A tryptophan lies among the aromatic side chains of this binding site, in a patch that also holds an arginine and an asparagine, so that oily and polar groups are close neighbours. The target is a histidine phosphatase family protein from an uncultured Bartonella species, possibly a single domain of it, and the binder is a helical miniprotein of 73 residues. Every structure and every verdict on binding here comes from computation, not measurement.

Target sequence: MAELIIMSHALTKAQKQGIFPGNDELDSALIVPDHFKATACAITLSANFKPAILTAQKLGLEAKVDFNLPVFDYGSFRGRALKQLAKDEAENLQKWLNDPYSSPHGGTSFKDIYDKTALWLEDFSGFSQSTLVITDPNFLRMVMLVVLQAPISSFANLDIAPLSTLTLSRRHKNWIVCLGG

Starting binder: SEEHDELVEELAEAVAEAFGDDDEEYREYLKELIAGLSDDEIRRHIQAFRNVSDSIDSKAFLVVQLRSEAEER

In silico complex, binder last:
Amino acid sequence: MAELIIMSHALTKAQKQGIFPGNDELDSALIVPDHFKATACAITLSANFKPAILTAQKLGLEAKVDFNLPVFDYGSFRGRALKQLAKDEAENLQKWLNDPYSSPHGGTSFKDIYDKTALWLEDFSGFSQSTLVITDPNFLRMVMLVVLQAPISSFANLDIAPLSTLTLSRRHKNWIVCLGG
Amino acid sequence: SEEHDELVEELAEAVAEAFGDDDEEYREYLKELIAGLSDDEIRRHIQAFRNVSDSIDSKAFLVVQLRSEAEER
């Protein structure tokens, strides 16, 4: 049966320095773990987001951009250091993280990503071949919540490292999270 | 106490490591912020910042949590 493998993009220079991301370059010291070379999918998709596109290239994969994959827009936080925001805009930072419906940065709320993720998963059911998706870590968070029917507030319980993967299979109308590699 | 002061310093270091820089002004700000936390609270945060991924969202959650607990003091 076909599998859907969702990968968070590789580490960026901005992430390494605690800076809110935009269309950033990958970290120059990036080392790709050997186990990713054993992942074989007939189709590779990338979000329309530079770190995801560059990750596919770094892995030697020819990805097709899927413009329906949600991309997290950090709005006014983009390019700013987390340390400085925590001092200067603590209330906005706290609101963003404590209220998934809020957009104090003027960009994407966690609720926005949740809804777009649910829609993308519903529309994906037509693929017949195993597919790798390289995208933003918040997409992986919301896939977990949507598939498990967890409260959206649970997004804070998920720490998604660069190059993490989530494997799903589809049984009839249901997505199944597959652990164990 | 000496142990408390060492823990405060250690947490400030763990945060600096998580952000990939050693900003002395931010380090001093942070020490003042966390000085009122208990030793157990500080130890939990040290472990959290040393184990966090490089995801900015995950780091932001820890910073907000640290600030919230410090404000309760």

The binder's fourth helix runs along the site, placing its Asp57 beside that tryptophan, the target's Trp96. Its first two helices and the loop between them meet the target's Lys83 and Lys87. Each candidate carries one or more swaps in the binder and is compared with the baseline, the best design so far.

## Candidate 1

The swaps are D21E, D23M, Y29F and V64Y. Both binder aspartates form salt bridges with the target's Lys83, Tyr29 rests on its Lys87, and Val64 sits against its Leu93, Gln94 and Leu97.

With these four swaps, predicted binding goes down sharply. Both salt bridges vanish, although Met23 still touches Lys83, and Phe29 finds no steady partner. Tyr64 gains a hydrogen bond to the target's Asn98 but leaves Leu93. The lost charge pairing is a plausible cause, though no swap is isolated.

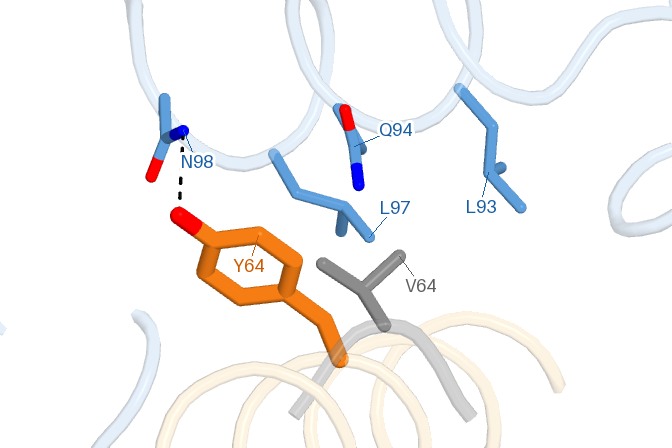
V64Y beside the target's Leu93, Gln94, Leu97 and Asn98, with the old side chain gray, the new one orange and target residues blue. Dashes in these pictures mark polar contacts in a single prediction; the discussion ignores those that don't recur across predictions.

## Candidate 2

V52L and R67E come together. The binder's Val52 only grazes the target's Asp159, while Arg67 lies against its Ala90.

What this pair does to predicted binding is reduce it. Leu52 remains peripheral, and Glu67 leaves Ala90 and merely brushes the target's Ala86. The shorter, oppositely charged side chain may cover this edge less well.

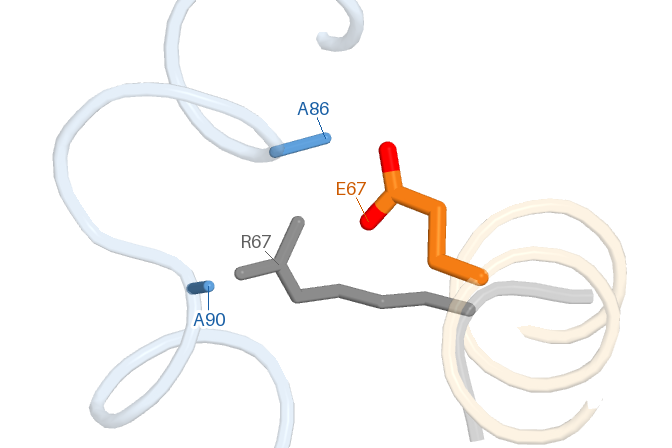
R67E with the target's Ala86 and Ala90.

## Candidate 3

K59R changes a binder lysine that donates a hydrogen bond to the backbone of the target's Gln15.

The K59R mutant looks like a wash in the prediction. Arginine makes the same bond, suggesting that either long, positive donor serves. The starting design remains the baseline.

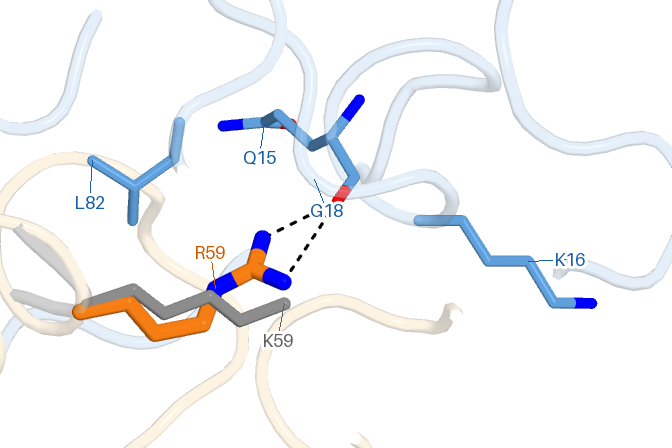
K59R with the target's Gln15, Lys16, Gly18 and Leu82.

## Candidate 4

S68N alters a serine on the binder's fourth helix that hardly reaches the target's Gln94.

With S68N, predicted binding goes up. Asn68 hydrogen-bonds to the target's Gln94 and Asn98, and the binder's Arg67 and Glu71 also engage Gln94. An amide both donates and accepts hydrogen bonds, which probably suits these two amide partners. This design becomes the baseline.

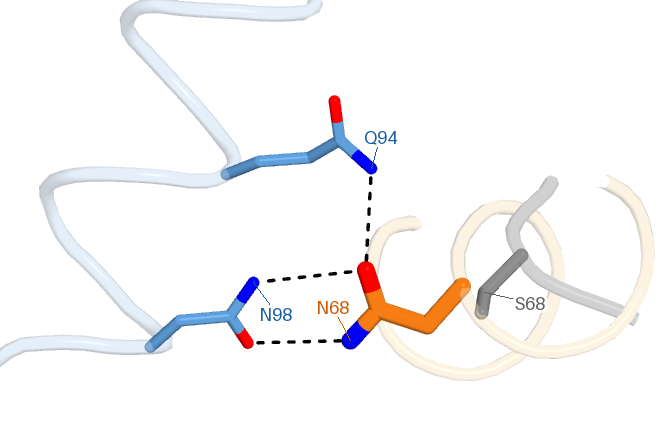
S68N with the target's Gln94 and Asn98.

## Candidate 5

The swaps are D23L, E25Q, Y29I and S53L. The binder's Asp23 and Glu25 pair with the target's Lys83 and Lys87, respectively. Tyr29 touches Lys87 and bonds to the target's Ala86 backbone, while Ser53 bonds to its Asp159.

The effect on predicted binding is a large reduction, and the complex has no reliable arrangement. Removing two charges and two hydroxyls at once probably strips away too many polar anchors.

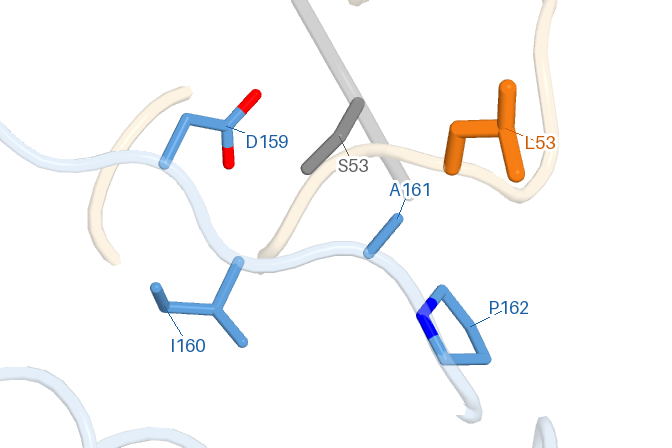
S53L with the target's Asp159, Ile160, Ala161 and Pro162.

## Candidate 6

I56P is combined with K59Q. The binder's Ile56 nestles against the target's Gly18, Ile19, Phe20 and Leu82, and in this baseline Lys59 just skims Leu82.

This mutant looks like a long step backward in the prediction. Pro56 keeps the target's loop and adds Gln15 but loses Leu82, while Gln59 stays marginal. Proline, short and lacking a backbone NH, is the likelier culprit, though the pair cannot establish that.

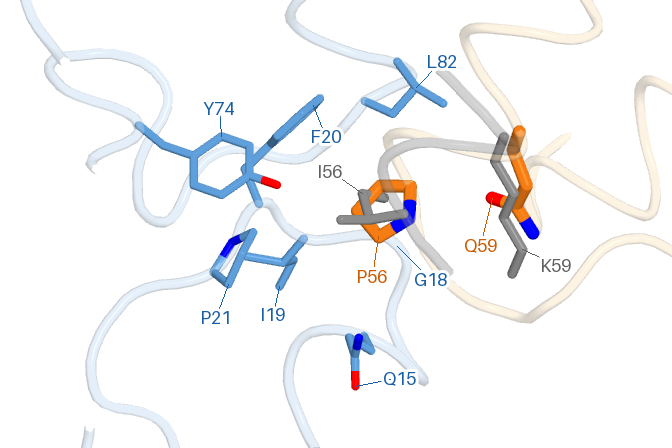
I56P and K59Q with the target's Gln15, Gly18 to Pro21, Tyr74 and Leu82.

## Candidate 7

The swaps are F19T, I56W, D57N and A60E. The binder's Phe19, Ile56 and Ala60 all touch the target's Leu82. Asp57 bonds to the target's Tyr74 and Asn138 and pairs with its Arg141.

Predicted binding falls steeply, with no dependable docking. Crowding by tryptophan and a new charge against Leu82 are both possible reasons, but their effects cannot be separated from those of the other swaps.

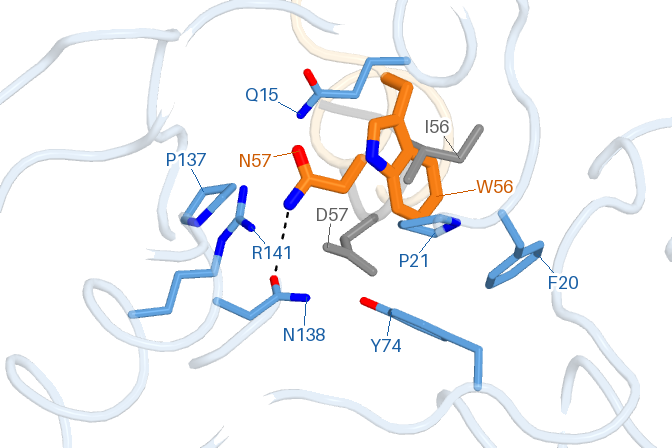
I56W and D57N with target residues including Phe20, Tyr74, Asn138 and Arg141.

## Candidate 8

I56P now appears alone, replacing the binder isoleucine that spans the target's Gly18, Ile19, Phe20 and Leu82.

What I56P does to predicted binding is reduce it greatly. Proline touches the target's Gln15, Ile19 and Phe20 but misses Gly18 and Leu82, and the binder's second helix loses contacts with both target lysines. This swap is enough for a loss like that of candidate 6, probably because proline fills the hollow poorly and may shift the helix.

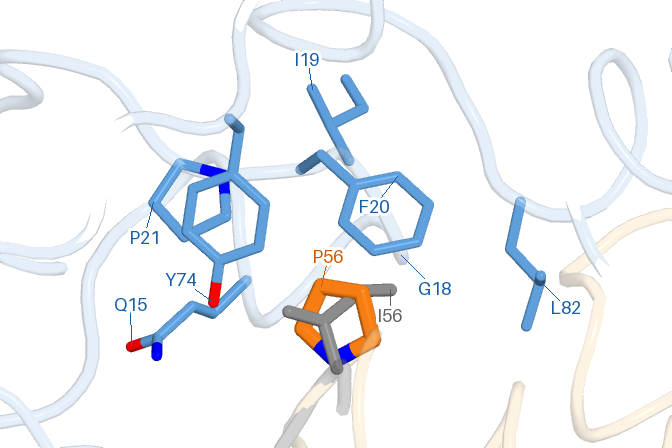
I56P with the target's Gln15, Gly18 to Pro21, Tyr74 and Leu82.

## Candidate 9

D21Y replaces a binder loop aspartate that forms a salt bridge with the target's Lys83.

In the prediction, D21Y looks like a major step backward. Tyrosine still touches and hydrogen-bonds to Lys83, but the charge pair is gone, as is the distant bond from the binder's Asn68 to the target's Asn98. A bulky ring may sit badly in this loop; the local contacts alone do not explain so large a loss.

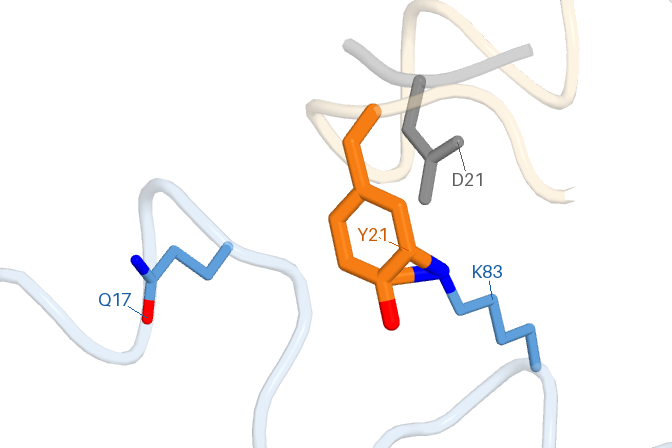
D21Y with the target's Gln17 and Lys83.

## Candidate 10

The swaps are V52N, S53Y, I56R and N68Q. The binder's Val52 grazes the target's Asp159 and Ser53 bonds to it. Ile56 occupies the hollow by the target's Phe20, and Asn68 bonds to its Gln94 and Asn98.

Predicted binding drops far below the baseline, and no convincing complex emerges. A charged arginine in an oily hollow and a large ring in place of serine are both reasonable suspects.

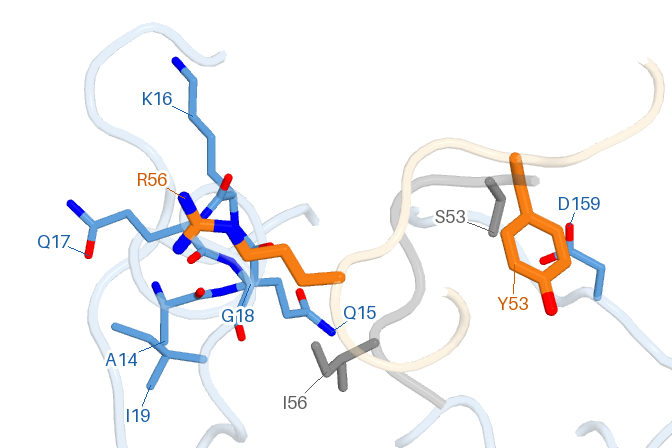
I56R and S53Y laid onto the earlier design's pose, with the target's Ala14 to Ile19 and Asp159.

## Candidate 11

V52R, S55V, V63M and R67H arrive together. The binder's Val52 and Ser55 make glancing contact around the target's Asp159, and Val63 does so around its Leu82. Arg67 rests on the target's Ala90 and Gln94.

These swaps reduce predicted binding severely. Val55 gains the target's Ala161, but Arg52 makes no salt bridge with Asp159, Met63 stays marginal, and His67 gives up both of arginine's contacts. As in candidate 2, a shorter residue at 67 may contribute.

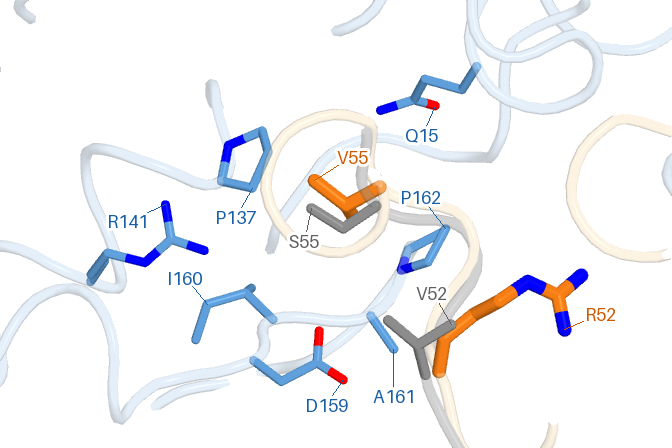
S55V and V52R with the target's Gln15, Pro137, Arg141 and Asp159 to Pro162.

## Candidate 12

Y29R changes the binder tyrosine that leans on the target's Lys87 and bonds to its Ala86 backbone.

The Y29R mutant looks like a step backward in the prediction. Arg29 loses the hydrogen bond and brings a positive charge close to Lys87, so repulsion is the likely reason.

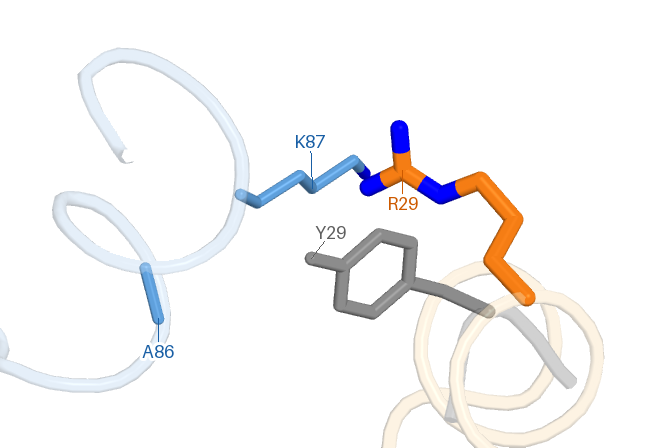
Y29R with the target's Ala86 and Lys87.

## Candidate 13

The swaps are D21T, D54P, D57L and N68Q. The binder's Asp21 pairs with the target's Lys83, and Asp54 touches its Leu11 and Pro162. Asp57 engages the target's Tyr74, Asn138 and Arg141, and Asn68 bonds to its Gln94 and Asn98.

With this set, predicted binding goes up. Leu57 trades the polar network for the target's Phe72, Trp96, Phe110 and Phe155. Pro54 keeps its predecessor's neighbours and adds the target's Gln15, Thr21 hydrogen-bonds to Lys83, and Gln68 scarcely reaches Gln94.

Burying an aspartate means stripping away its water, whereas leucine is at home among aromatic rings. That is an attractive explanation, but the credit belongs to the set. The result also suggests that position 21 can do without a charge. All four swaps enter the baseline.

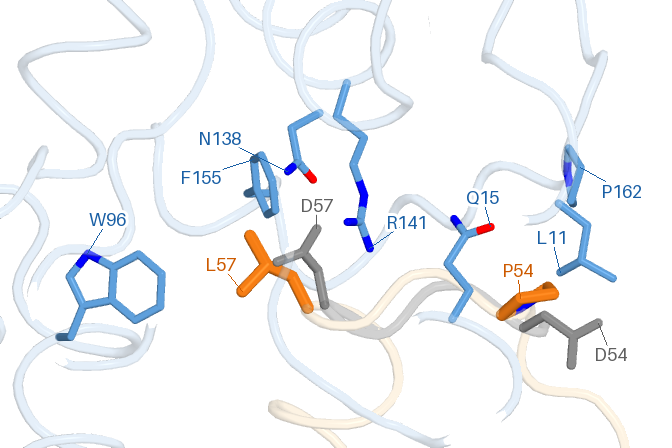
D57L and D54P with the target's Leu11, Gln15, Trp96, Asn138, Arg141, Phe155 and Pro162.

## Candidate 14

The swaps are F19M, S53D, I56L and L57I. The binder's Phe19 covers the target's Leu82 and Lys83, and Ser53 bonds to its Asp159 and Ile160. Ile56 and Leu57 fill the hollows by the target's Phe20 and Trp96.

Their joint effect on predicted binding is to reduce it. The three hydrophobic replacements keep most of their contacts. Asp53 gains a salt bridge with the target's Arg141 but sits close to its Asp159, and that repulsion may outweigh the gain.

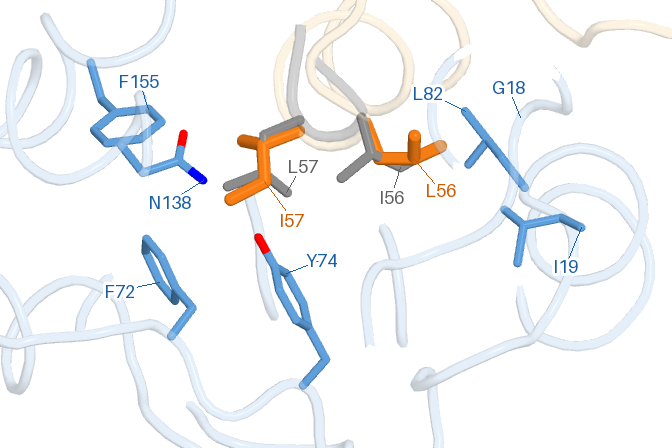
L57I and I56L with the target's Gly18, Ile19, Phe72, Tyr74, Leu82, Asn138 and Phe155.

## Candidate 15

Y29A, I56N, V63F and Q68E are combined. The binder's Tyr29 touches the target's Lys87, Ile56 and Val63 both meet its Leu82, and Gln68 brushes its Gln94.

This mutant looks like a large step backward in the prediction. Asn56 bonds to the target's Ile19 backbone and Glu68 to its Gln94 and Asn98, yet Ala29 has no steady partner, and neither Asn56 nor Phe63 holds Leu82. The new hydrogen bonds seem not to repay the lost hydrophobic cover.

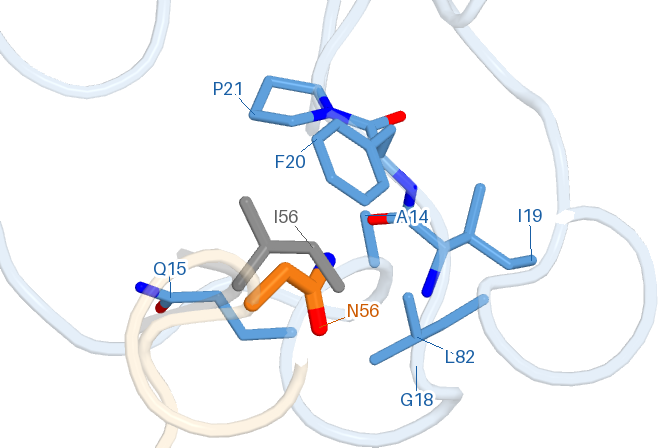
I56N with the target's Ala14, Gln15, Gly18 to Pro21 and Leu82.

## Candidate 16

The swaps are A18K, F19K, F61Q and V63A. The binder's Ala18 lies at the fringe by the target's Lys16, and Phe19 and Val63 flank its Leu82. Phe61 sits against the target's Leu97, Phe110, Phe155 and Ala156.

Predicted binding goes down heavily, and the binder finds no trustworthy position. Two lysines are added near target lysines while two aromatic rings are removed, and either change could be responsible.

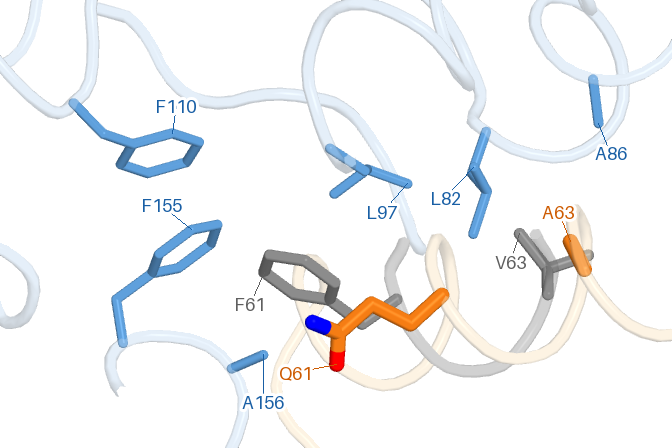
F61Q and V63A with the target's Leu82, Ala86, Leu97, Phe110, Phe155 and Ala156.

## Candidate 17

F19L comes with Y26F. The binder's Phe19 lies on the target's Leu82 and Lys83, and Tyr26 touches its Lys83 and Lys87.

What the pair does to predicted binding is improve it. Leu19 keeps both contacts, while Phe26 keeps only Lys83. Slimmer nonpolar groups may fit better along the lysine's hydrocarbon stem, but the contacts do not explain the gain. Both swaps join the baseline.

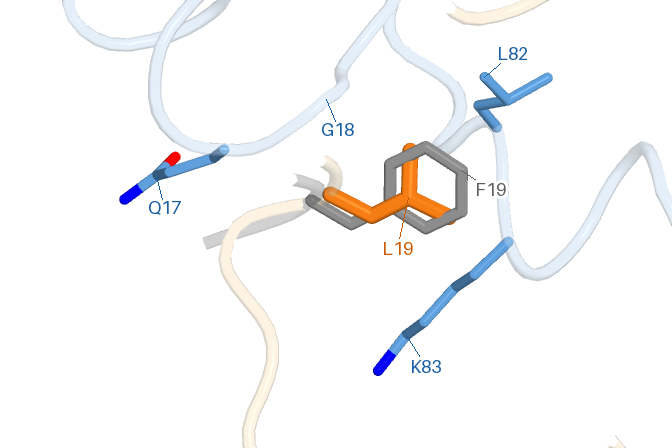
F19L with the target's Gln17, Gly18, Leu82 and Lys83.

## Candidate 18

Y29Q replaces the binder tyrosine resting on the target's Lys87.

In the prediction, Y29Q looks like a wash. Glutamine barely reaches Lys87, so the ring seems dispensable in this baseline, and the earlier loss with arginine more likely reflects its charge. Tyr29 is retained.

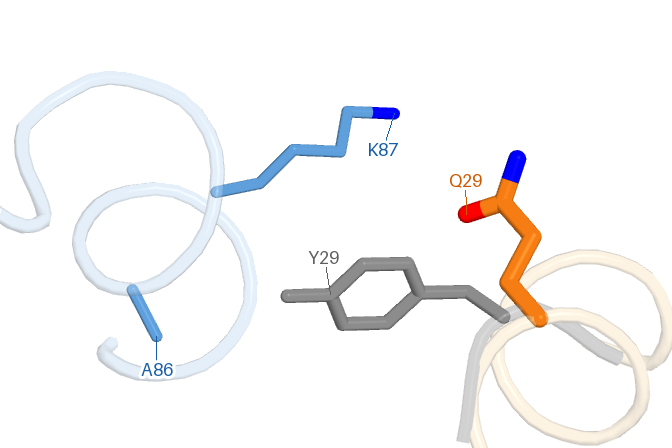
Y29Q with the target's Ala86 and Lys87.

## The resulting design

The best design overall is candidate 17, which carries F19L, D21T, Y26F, D54P, D57L and S68Q relative to the start. It is predicted to bind far better than the starting design, with a confidently modelled interface.

Final binder: SEEHDELVEELAEAVAEALGTDDEEFREYLKELIAGLSDDEIRRHIQAFRNVSPSILSKAFLVVQLRQEAEER

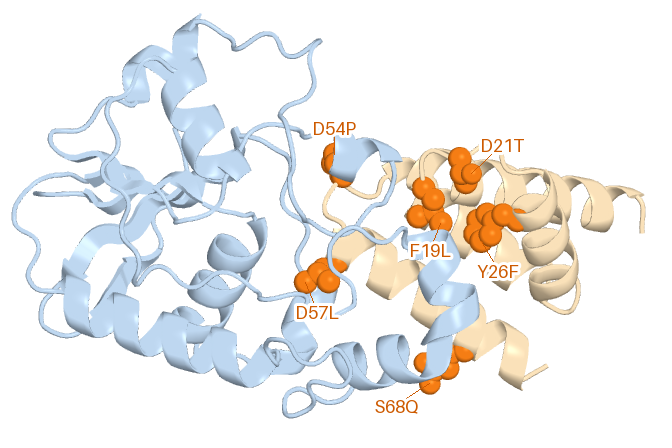
The final complex, with the target pale blue, the binder pale orange and side chains that differ from the start as orange spheres.

## What the target asks of a binder

The predictions favor a hydrophobic face on the binder's fourth helix. Ile56 bridges the target's Phe20 loop and Leu82, Leu57 and Phe61 meet the aromatic cluster around its Trp96 and Phe155, and Val64 covers its Leu93 and Leu97. Position 56 appears especially demanding: proline alone is very costly, and every candidate that replaces the isoleucine scores below its baseline.

Beside this core, the favored design has Pro54 against the target's Leu11 and Pro162, and small hydroxyl groups at 53, 55 and 58 bonding to its Asp159 and Arg141. Around the target's Lys83, it combines an acid at 23, a small polar residue at 21 and nonpolar side chains at 19 and 26. At the rim, lysine or arginine serves at 59, and arginine is retained at 67. Asparagine at 68 helps on its own, although the best design has glutamine there.

The clearest things to avoid, by these predictions, are proline at 56, tyrosine at 21 and a positive charge at 29. Evidence from combined swaps also argues against bulk or negative charge at 53, and against trading the hydrophobic cover at 19, 56 and 61 for polar groups.